# Shaping an antibody against a DUF2277 protein

The target is a DUF2277 domain-containing protein from Labilithrix luteola.

Target sequence: MCRSIRVLHDFQPPTTEEEVRAAALQYVRKVSGMTKPTRGSTEAFERAVDEVEKATRLLLDALPPRDEPRTREGERAKARLRWQRRTA

Starting antibody Fv: VH: EVQLVESGGGLVQPGGSLRLSCAASGYTIYSYVIHWVRQAPGKGLEWIGGINAFGGSTIFSPKFKGRFTISADTSKNTAYLQMNSLRAEDTAVYYCARSFLRSPFDYWGQGTLVTVSS VL: DIQMTQSPSSLSASVGDRVTITCRASSSASNLRVHWYQQKPGKAPKLLIYSNKYLQSGVPSRFSGSRSGTDFTLTISSLQPEDFATYYCQQSLTLPTFGQGTKVEIK

Predicted complex (target, then binder):
Amino acid sequence: MCRSIRVLHDFQPPTTEEEVRAAALQYVRKVSGMTKPTRGSTEAFERAVDEVEKATRLLLDALPPRDEPRTREGERAKARLRWQRRTA
Amino acid sequence: EVQLVESGGGLVQPGGSLRLSCAASGYTIYSYVIHWVRQAPGKGLEWIGGINAFGGSTIFSPKFKGRFTISADTSKNTAYLQMNSLRAEDTAVYYCARSFLRSPFDYWGQGTLVTVSS
Amino acid sequence: DIQMTQSPSSLSASVGDRVTITCRASSSASNLRVHWYQQKPGKAPKLLIYSNKYLQSGVPSRFSGSRSGTDFTLTISSLQPEDFATYYCQQSLTLPTFGQGTKVEIK
Repeated sequence: MCRSIRVLHDFQPPTTEEEVRAAALQYVRKVSGMTKPTRGSTEAFERAVDEVEKATRLLLDALPPRDEPRTREGERAKARLRWQRRTA
Repeated sequence: EVQLVESGGGLVQPGGSLRLSCAASGYTIYSYVIHWVRQAPGKGLEWIGGINAFGGSTIFSPKFKGRFTISADTSKNTAYLQMNSLRAEDTAVYYCARSFLRSPFDYWGQGTLVTVSS
Repeated sequence: DIQMTQSPSSLSASVGDRVTITCRASSSASNLRVHWYQQKPGKAPKLLIYSNKYLQSGVPSRFSGSRSGTDFTLTISSLQPEDFATYYCQQSLTLPTFGQGTKVEIK
């Protein structure tokens, strides 16, 4: 699992376009091994980010809302608790 | 700054047609849904339909399917509402608004008046 | 389609009053999302409350939203003169539908 990609489904405040695009960029960086595209690969890299964002958006749009939405603080708190359990 | 501006309203005779424009600035419409909402004089808000600009897919309230179509031109950052076979009851202020995924309509235009009268 | 039945259709209140407006959904789905808009005469609607209870940025804290069963409520804790407006609820679980509106008049 990509370490730096977090859950996006059903947040309050709502998940933003920027957050969805950031996740798509992280995925493409990870699988391509590039932090940024080389001069000869810019178009392919950027198209890959666009296509991953589109697919992600289509998934998130199709998922039903949760009974209670996530909060960004709530997700951070869960991550801290998992880390504490590992180091205890 | 995000802005939506409607245009193309005016006086039209019954049976006529009119195309409204919703020009967006401050963001690109590509990743958003553009909605059309109307309000007859002294009446409430009524959702007409929306378009997902990056896929071109549209969805309509059952009431409006058939006479109205929605389109978008991402190169002009603009959405359109084509209204055909207009009737007196279509007289209203027409708004466009945006959403992302299932979010609320966070930005609205100021509206354009359509009057259908002989 | 989920119908939103809004009540009252109008009300009159004094500055400082607590005002409550209710929308009843035709569905009991636990994941309903209801948004509230304020519309002043001659102006476009403005988002106040999203997803039942969350305050939109820049909206005064005297506005709040809540849900009990199929009833969704907008509350203005202490009515101000600038709160003269019509208020609409809207659900977004399915195709968007609006309540009929509630006109709030200041005495």

The site includes helical surfaces bearing Glu17, Glu53, Arg57 and Asp61, and loop stretches from Asp10 to Thr16 and Leu63 to Pro69. Antibody residues are marked VH or VL, and unmarked residues are the target's. Numbering is sequential along each chain. Every structure and binding outcome here is computed, with no experimental measurement behind it.

Each candidate is built on the incumbent, the best design so far, and compared with it.

## VH Y32N/F54L and VL L93V

VH Tyr32 rests against Glu17, VH Phe54 against Lys54, Arg57 and Leu58, and VL Leu93 against Pro65. What do these swaps do to binding?

They are predicted to impair it. VH Asn32 hydrogen-bonds to Glu17, but VH Leu54 loses Leu58 and VL Val93 only grazes Pro65. The smaller side chains may together cover too little surface.

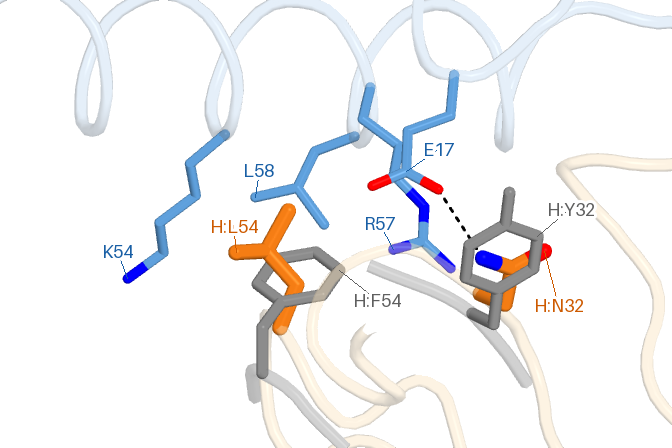
VH Y32N/F54L near Glu17, Lys54, Arg57 and Leu58, with old side chains gray, new ones orange and target residues blue. Here and below, any dashes link polar atoms that lie close in one sampled model; the discussion ignores those that don't recur across predictions.

## VH R102Y/S103L and VL L93I

In CDR-H3, VH Arg102 hydrogen-bonds to the Asp61 backbone and VH Ser103 touches Pro14. Both VH Arg102 and VL Leu93 meet Pro65. Would these swaps make the complex more or less stable?

Far less stable, by prediction. No reliable binding arrangement emerges, so contacts cannot tell us which swap is responsible.

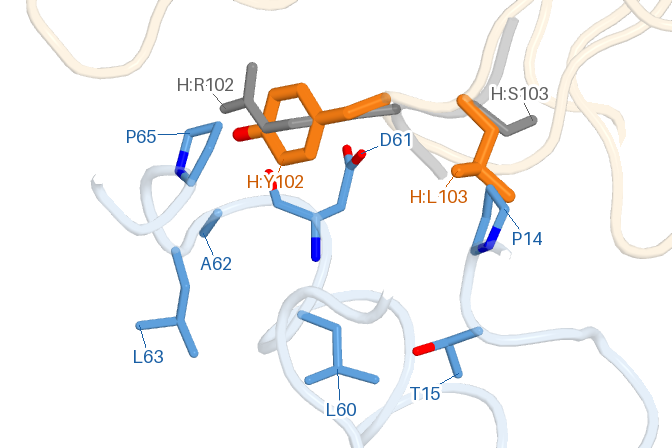
VH R102Y/S103L overlaid on the incumbent's pose, near Pro14, Asp61 and Pro65.

## VL R33N

VL Arg33, in CDR-L1, forms a salt bridge with Asp10 and a hydrogen bond to the Arg66 backbone. True or false: the asparagine variant binds less tightly?

True: predicted binding is far weaker, and the antibody's placement becomes uncertain. Short, neutral asparagine probably cannot link the two target loops as arginine does.

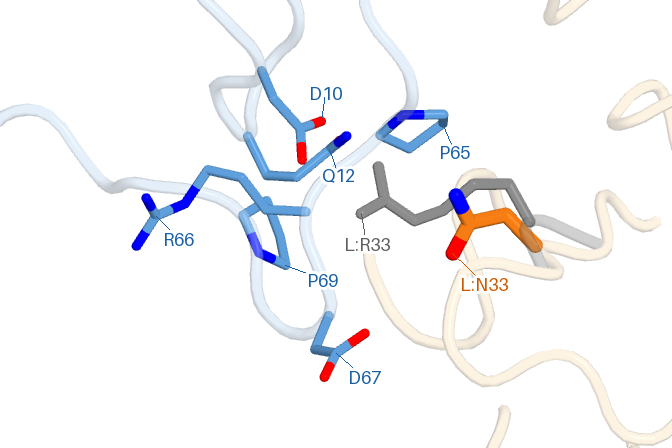
VL R33N overlaid on the incumbent's pose, near Asp10 and Arg66.

## VH S103N

VH Ser103 lies against Pro14. How does asparagine look for binding?

Promising: modelled binding improves, and this becomes the incumbent. VH Asn103 keeps Pro14 and hydrogen-bonds to the Thr15 backbone, so a larger neutral side chain may fit this spot better. Elsewhere, VL Arg33 gains contact with Pro65 and VL Tyr54 bonds to Glu68, while VL Tyr50 and VL Ser51 let go of Gln12.

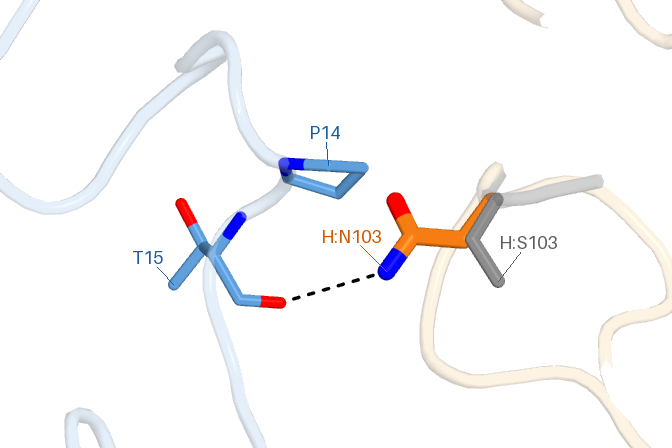
VH S103N beside Pro14 and Thr15.

## VL R33Q

VL Arg33 now touches Pro65 as well as holding Asp10 and the Arg66 backbone. Does glutamine help, hurt or make no difference?

It hurts predicted binding badly, leaving no dependable pose. Glutamine is longer than asparagine yet also fails, suggesting that arginine's charge, full reach or both are needed.

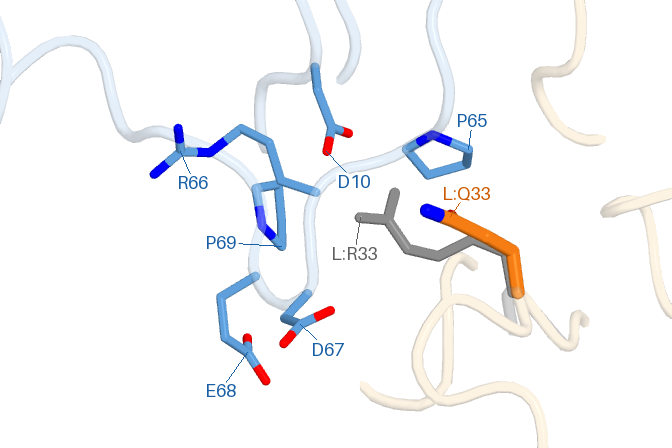
VL R33Q overlaid on the incumbent's pose, near Asp10, Pro65 and Arg66.

## VH S31H/F54E and VL K53N

VH Ser31 touches Glu17 and hydrogen-bonds to Glu53 and, through its backbone, Arg57. VH Phe54 covers Lys54, Arg57 and Leu58, and VL Lys53 pairs with Glu68. True or false: these swaps cost some binding?

True, computed binding falls. VH His31 contacts Glu17 and Glu53, and VH Glu54 forms a salt bridge with Arg57 but leaves Leu58. VL Asn53 finds no steady partner, and VL Tyr54 also loses its bond to Glu68. Releasing that glutamate may outweigh the gains, though no swap is tested alone.

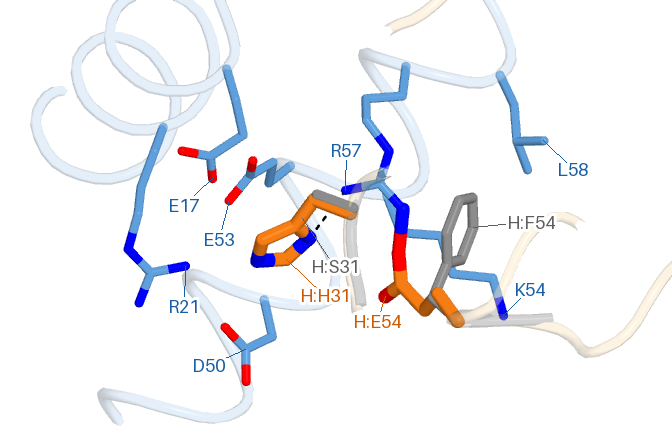
VH S31H/F54E near Glu17, Glu53, Lys54 and Arg57.

## VH N103D

VH Asn103 touches Pro14 and bonds to the Thr15 backbone. What does aspartate do to binding?

It impairs predicted binding. Pro14 contact survives, but the Thr15 bond goes, and new hydrogen bonds elsewhere to Glu17 and Gln12 do not compensate. Aspartate is nearly asparagine's shape, so its negative charge is the likely trouble.

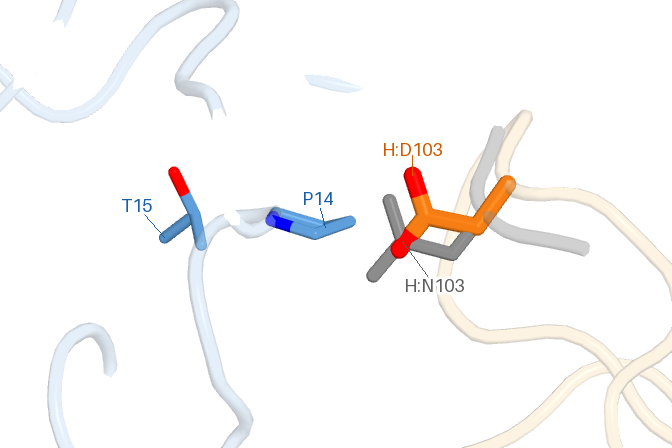
VH N103D beside Pro14 and Thr15.

## VH R102H

VH Arg102 bonds to the backbones of Asp61 and Leu63 and leans on Pro65. With histidine, would the complex be more or less stable?

About equally stable in the prediction, so the incumbent stays. VH His102 keeps the backbone bonds but loses Pro65, while VH Ser31 and VH Tyr32 gain bonds to Glu17. Arginine itself seems dispensable here.

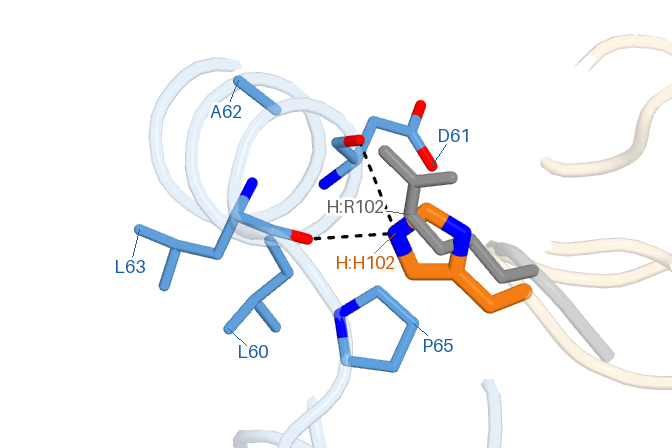
VH R102H near Asp61, Leu63 and Pro65.

## VH N103M

VH Asn103 still engages Pro14 and the Thr15 backbone. True or false: the methionine variant binds less tightly?

False; computed binding is roughly equal, and asparagine stays. VH Met103 touches Pro14 without the Thr15 bond. Among other shifts, VH Leu101 reaches Thr15 and VL Tyr54 loses its Glu68 bond. Packing by an uncharged side chain can apparently stand in for the hydrogen bond.

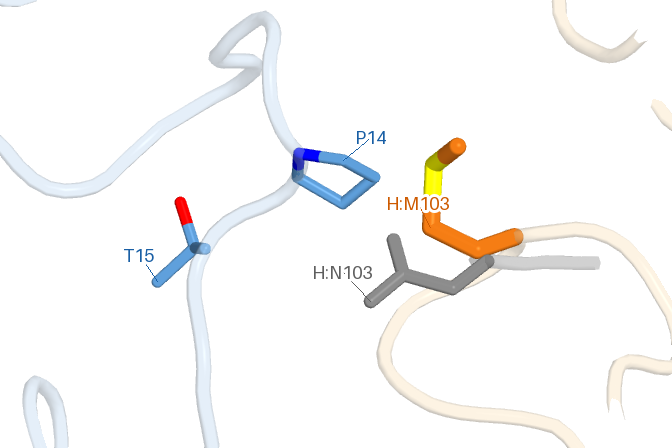
VH N103M beside Pro14 and Thr15.

## VL Y54H

In CDR-L2, VL Tyr54 lies against Gln12 and Pro69 and hydrogen-bonds to Glu68. How does histidine look?

Poor; modelled binding deteriorates. VL His54 touches and bonds to Gln12 but loses Glu68 and Pro69. The smaller ring probably cannot span both loops.

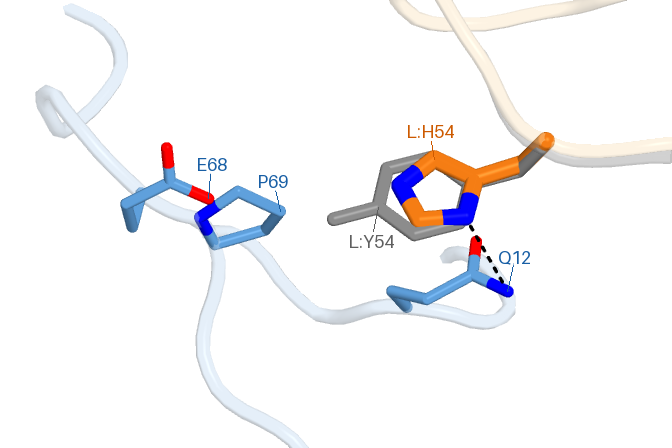
VL Y54H among Gln12, Glu68 and Pro69.

## VH L101V and VL N31D/L93Y

VH Leu101 contacts Arg57, Leu60 and Asp61. VL Asn31 and VL Leu93 both touch Pro65, the asparagine also bonding to its backbone. Are these swaps helpful, harmful or neutral?

Very harmful to predicted binding, with no trustworthy pose to inspect. Aspartate cannot donate asparagine's hydrogen bond, valine is shorter than leucine, and tyrosine might crowd Pro65, but these remain possibilities.

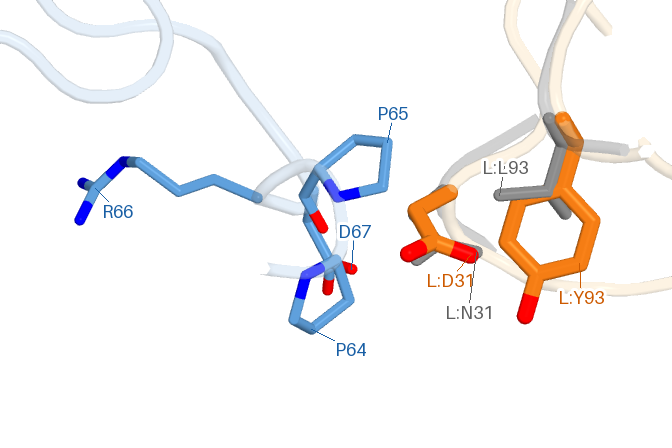
VL N31D/L93Y overlaid on the incumbent's pose, near Pro64, Pro65 and Asp67.

## VH R102K

VH Arg102 holds the Asp61 and Leu63 backbones and touches Pro65. True or false: lysine would cost some binding?

False; it is predicted to gain binding, giving a new incumbent. VH Lys102 keeps only the bond to the Asp61 backbone, so the contacts do not explain the improvement.

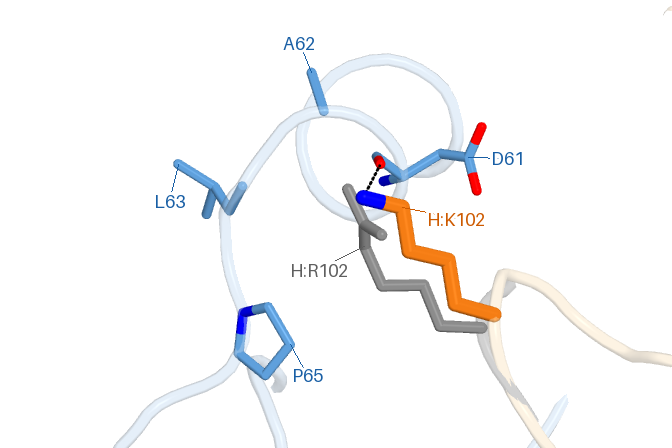
VH R102K near Asp61, Leu63 and Pro65.

## VH F54Y

VH Phe54, in CDR-H2, lies across Lys54, Arg57 and Leu58. What does adding a hydroxyl do to binding?

Essentially nothing, by prediction, and phenylalanine stays. VH Tyr54 retains Arg57 and Leu58, which may be what matters for a ring here. VH Tyr32 gains a bond to Glu17, while VH Ser31 and VH Asn52 lose theirs to Arg57.

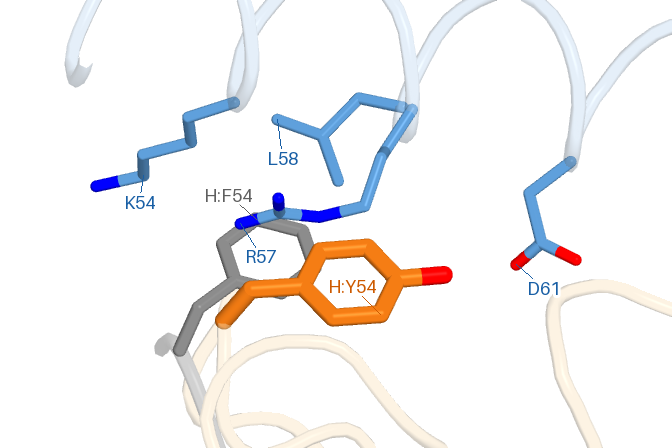
VH F54Y near Lys54, Arg57, Leu58 and Asp61.

## VH Y30S/F54N/F100Y

VH Tyr30 brushes Lys54 and Arg57, and VH Phe54 covers both plus Leu58. VH Phe100 nestles among Thr15, Thr16, Glu17, Val20 and Arg57. Would the altered complex be more or less stable?

Much less stable, as modelled. The antibody sits differently: VH Ser30 and VH Asn54 have no lasting contacts, and VH Tyr100 meets Ala62 instead. Disturbing three aromatic residues together may undo the grip on the helices.

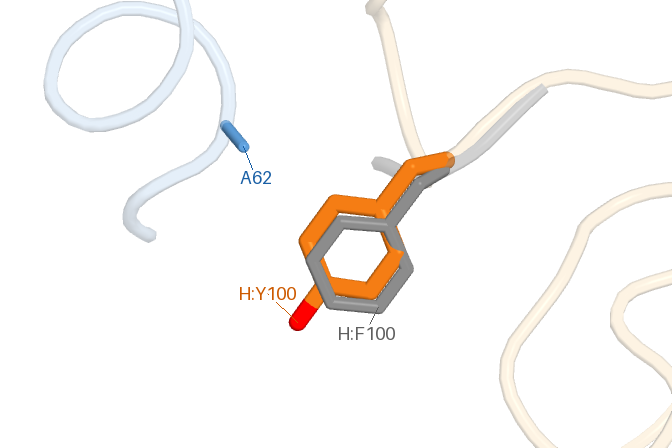
VH F100Y near Ala62, with the incumbent overlaid on the new pose.

## VH N103S

This swap restores serine where VH Asn103 meets Pro14 and the Thr15 backbone. True or false: the candidate binds less tightly?

True, according to the prediction. VH Ser103 keeps Pro14 but loses Thr15, and VH Asn52 loses its bond to Arg57. Serine seems too small to offer either asparagine's bond or methionine's bulk.

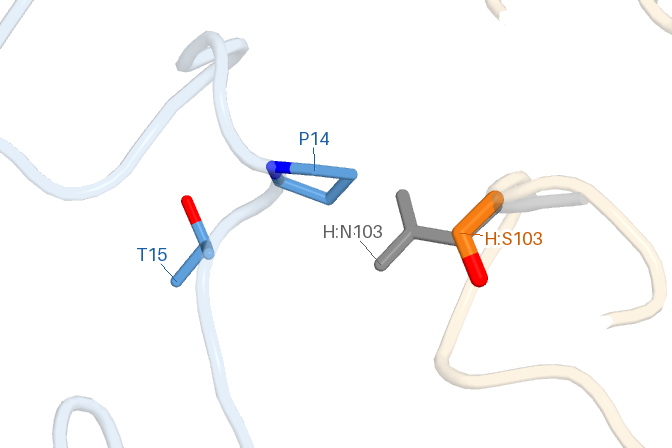
VH N103S beside Pro14 and Thr15.

## VH S31K/V33K/F54D

In CDR-H1, VH Ser31 bonds to Glu17 and, by its backbone, Arg57, while VH Val33 has no steady partner. VH Phe54 covers Lys54, Arg57 and Leu58. How do three new charges look?

Promising: computed binding improves, and all three carry forward. Salt bridges join VH Lys31 to Glu17 and Glu53, VH Lys33 to Asp61, and VH Asp54 to Arg57. Together, these matched charges probably outweigh the lost ring and the closeness of VH Lys31 to the positive Arg21.

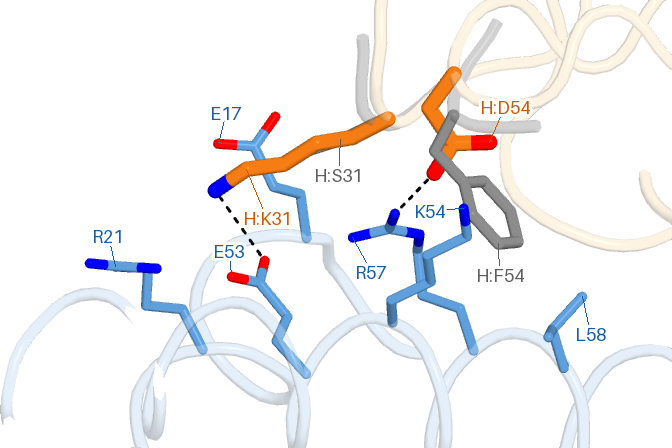
VH S31K/F54D near Glu17, Arg21, Glu53 and Arg57.

## VH N52S/D54Y/G55A

VH Asp54 pairs with Arg57, while VH Asn52 and VH Gly55 make no steady target contact. Do these swaps help, hurt or change nothing?

They help predicted binding, and the candidate becomes the incumbent. VH Tyr54 lies along Arg57, Leu58 and Asp61, hydrogen-bonding to the last. VH Ala55 grazes Leu58, and VH Ser52 has no steady partner. Broader packing may repay the lost salt bridge, though tyrosine cannot take sole credit.

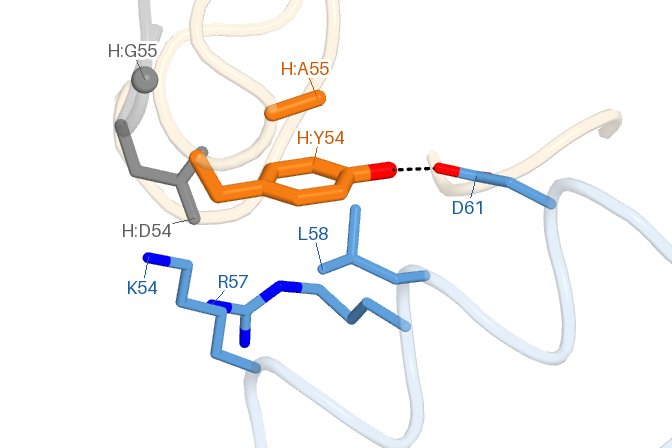
VH D54Y/G55A near Arg57, Leu58 and Asp61.

## VH F100H/N103W and VL N31F

VH Phe100 sits among Thr15, Thr16, Glu17, Val20 and Arg57, and VH Asn103 now touches only Pro14. VL Asn31 contacts Pro65 and bonds to its backbone. True or false: these swaps cost binding?

True, modelled binding drops. VH His100 bonds to Arg57 and the Thr15 backbone but loses Val20, and VH Trp103 spreads over Asp10, Phe11 and Pro14. VL Phe31 touches Pro65 without bonding, and VH Lys102 loses its Asp61 bond. The lost backbone bonds and nonpolar contact may outweigh the additions.

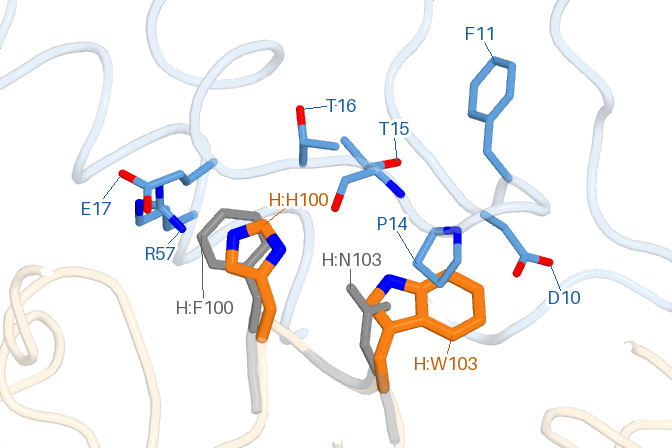
VH F100H/N103W near Asp10, Pro14, Thr15, Glu17 and Arg57.

## What this target wants from a binder

The best design carries VH S31K/V33K/N52S/F54Y/G55A/R102K/S103N with VL unchanged, and is predicted to bind far better than the start.

Its sequence: VH: EVQLVESGGGLVQPGGSLRLSCAASGYTIYKYKIHWVRQAPGKGLEWIGGISAYAGSTIFSPKFKGRFTISADTSKNTAYLQMNSLRAEDTAVYYCARSFLKNPFDYWGQGTLVTVSS VL: DIQMTQSPSSLSASVGDRVTITCRASSSASNLRVHWYQQKPGKAPKLLIYSNKYLQSGVPSRFSGSRSGTDFTLTISSLQPEDFATYYCQQSLTLPTFGQGTKVEIK

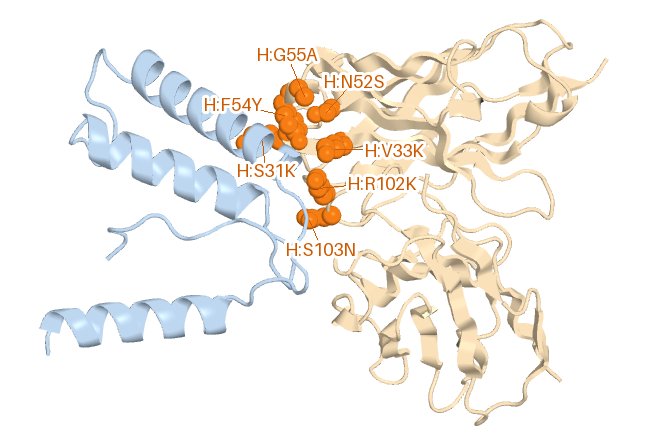
The whole complex, with the target pale blue, the antibody pale orange and side chains that differ from the start as orange spheres.

Against the helices, the predictions favor matched charges beside broad packing: lysines at VH 31 and 33 for Glu17, Glu53 and Asp61, with VH Tyr54, VH Phe100 and VH Leu101 around Arg57. The evidence comes mostly from grouped swaps, so individual contributions are uncertain.

Along the loops, they favor lysine at VH 102 for the Asp61 and Leu63 backbones, and uncharged asparagine or methionine at VH 103 beside Pro14. VL Arg33 and VL Tyr54 each span both loops, supported by VL Lys53 at Glu68 and by VL Asn31 and VL Leu93 at Pro65.

They disfavor neutral amides at VL 33 especially, along with histidine at VL 54, serine or aspartate at VH 103, and changing several of the aromatic residues facing the helices at once.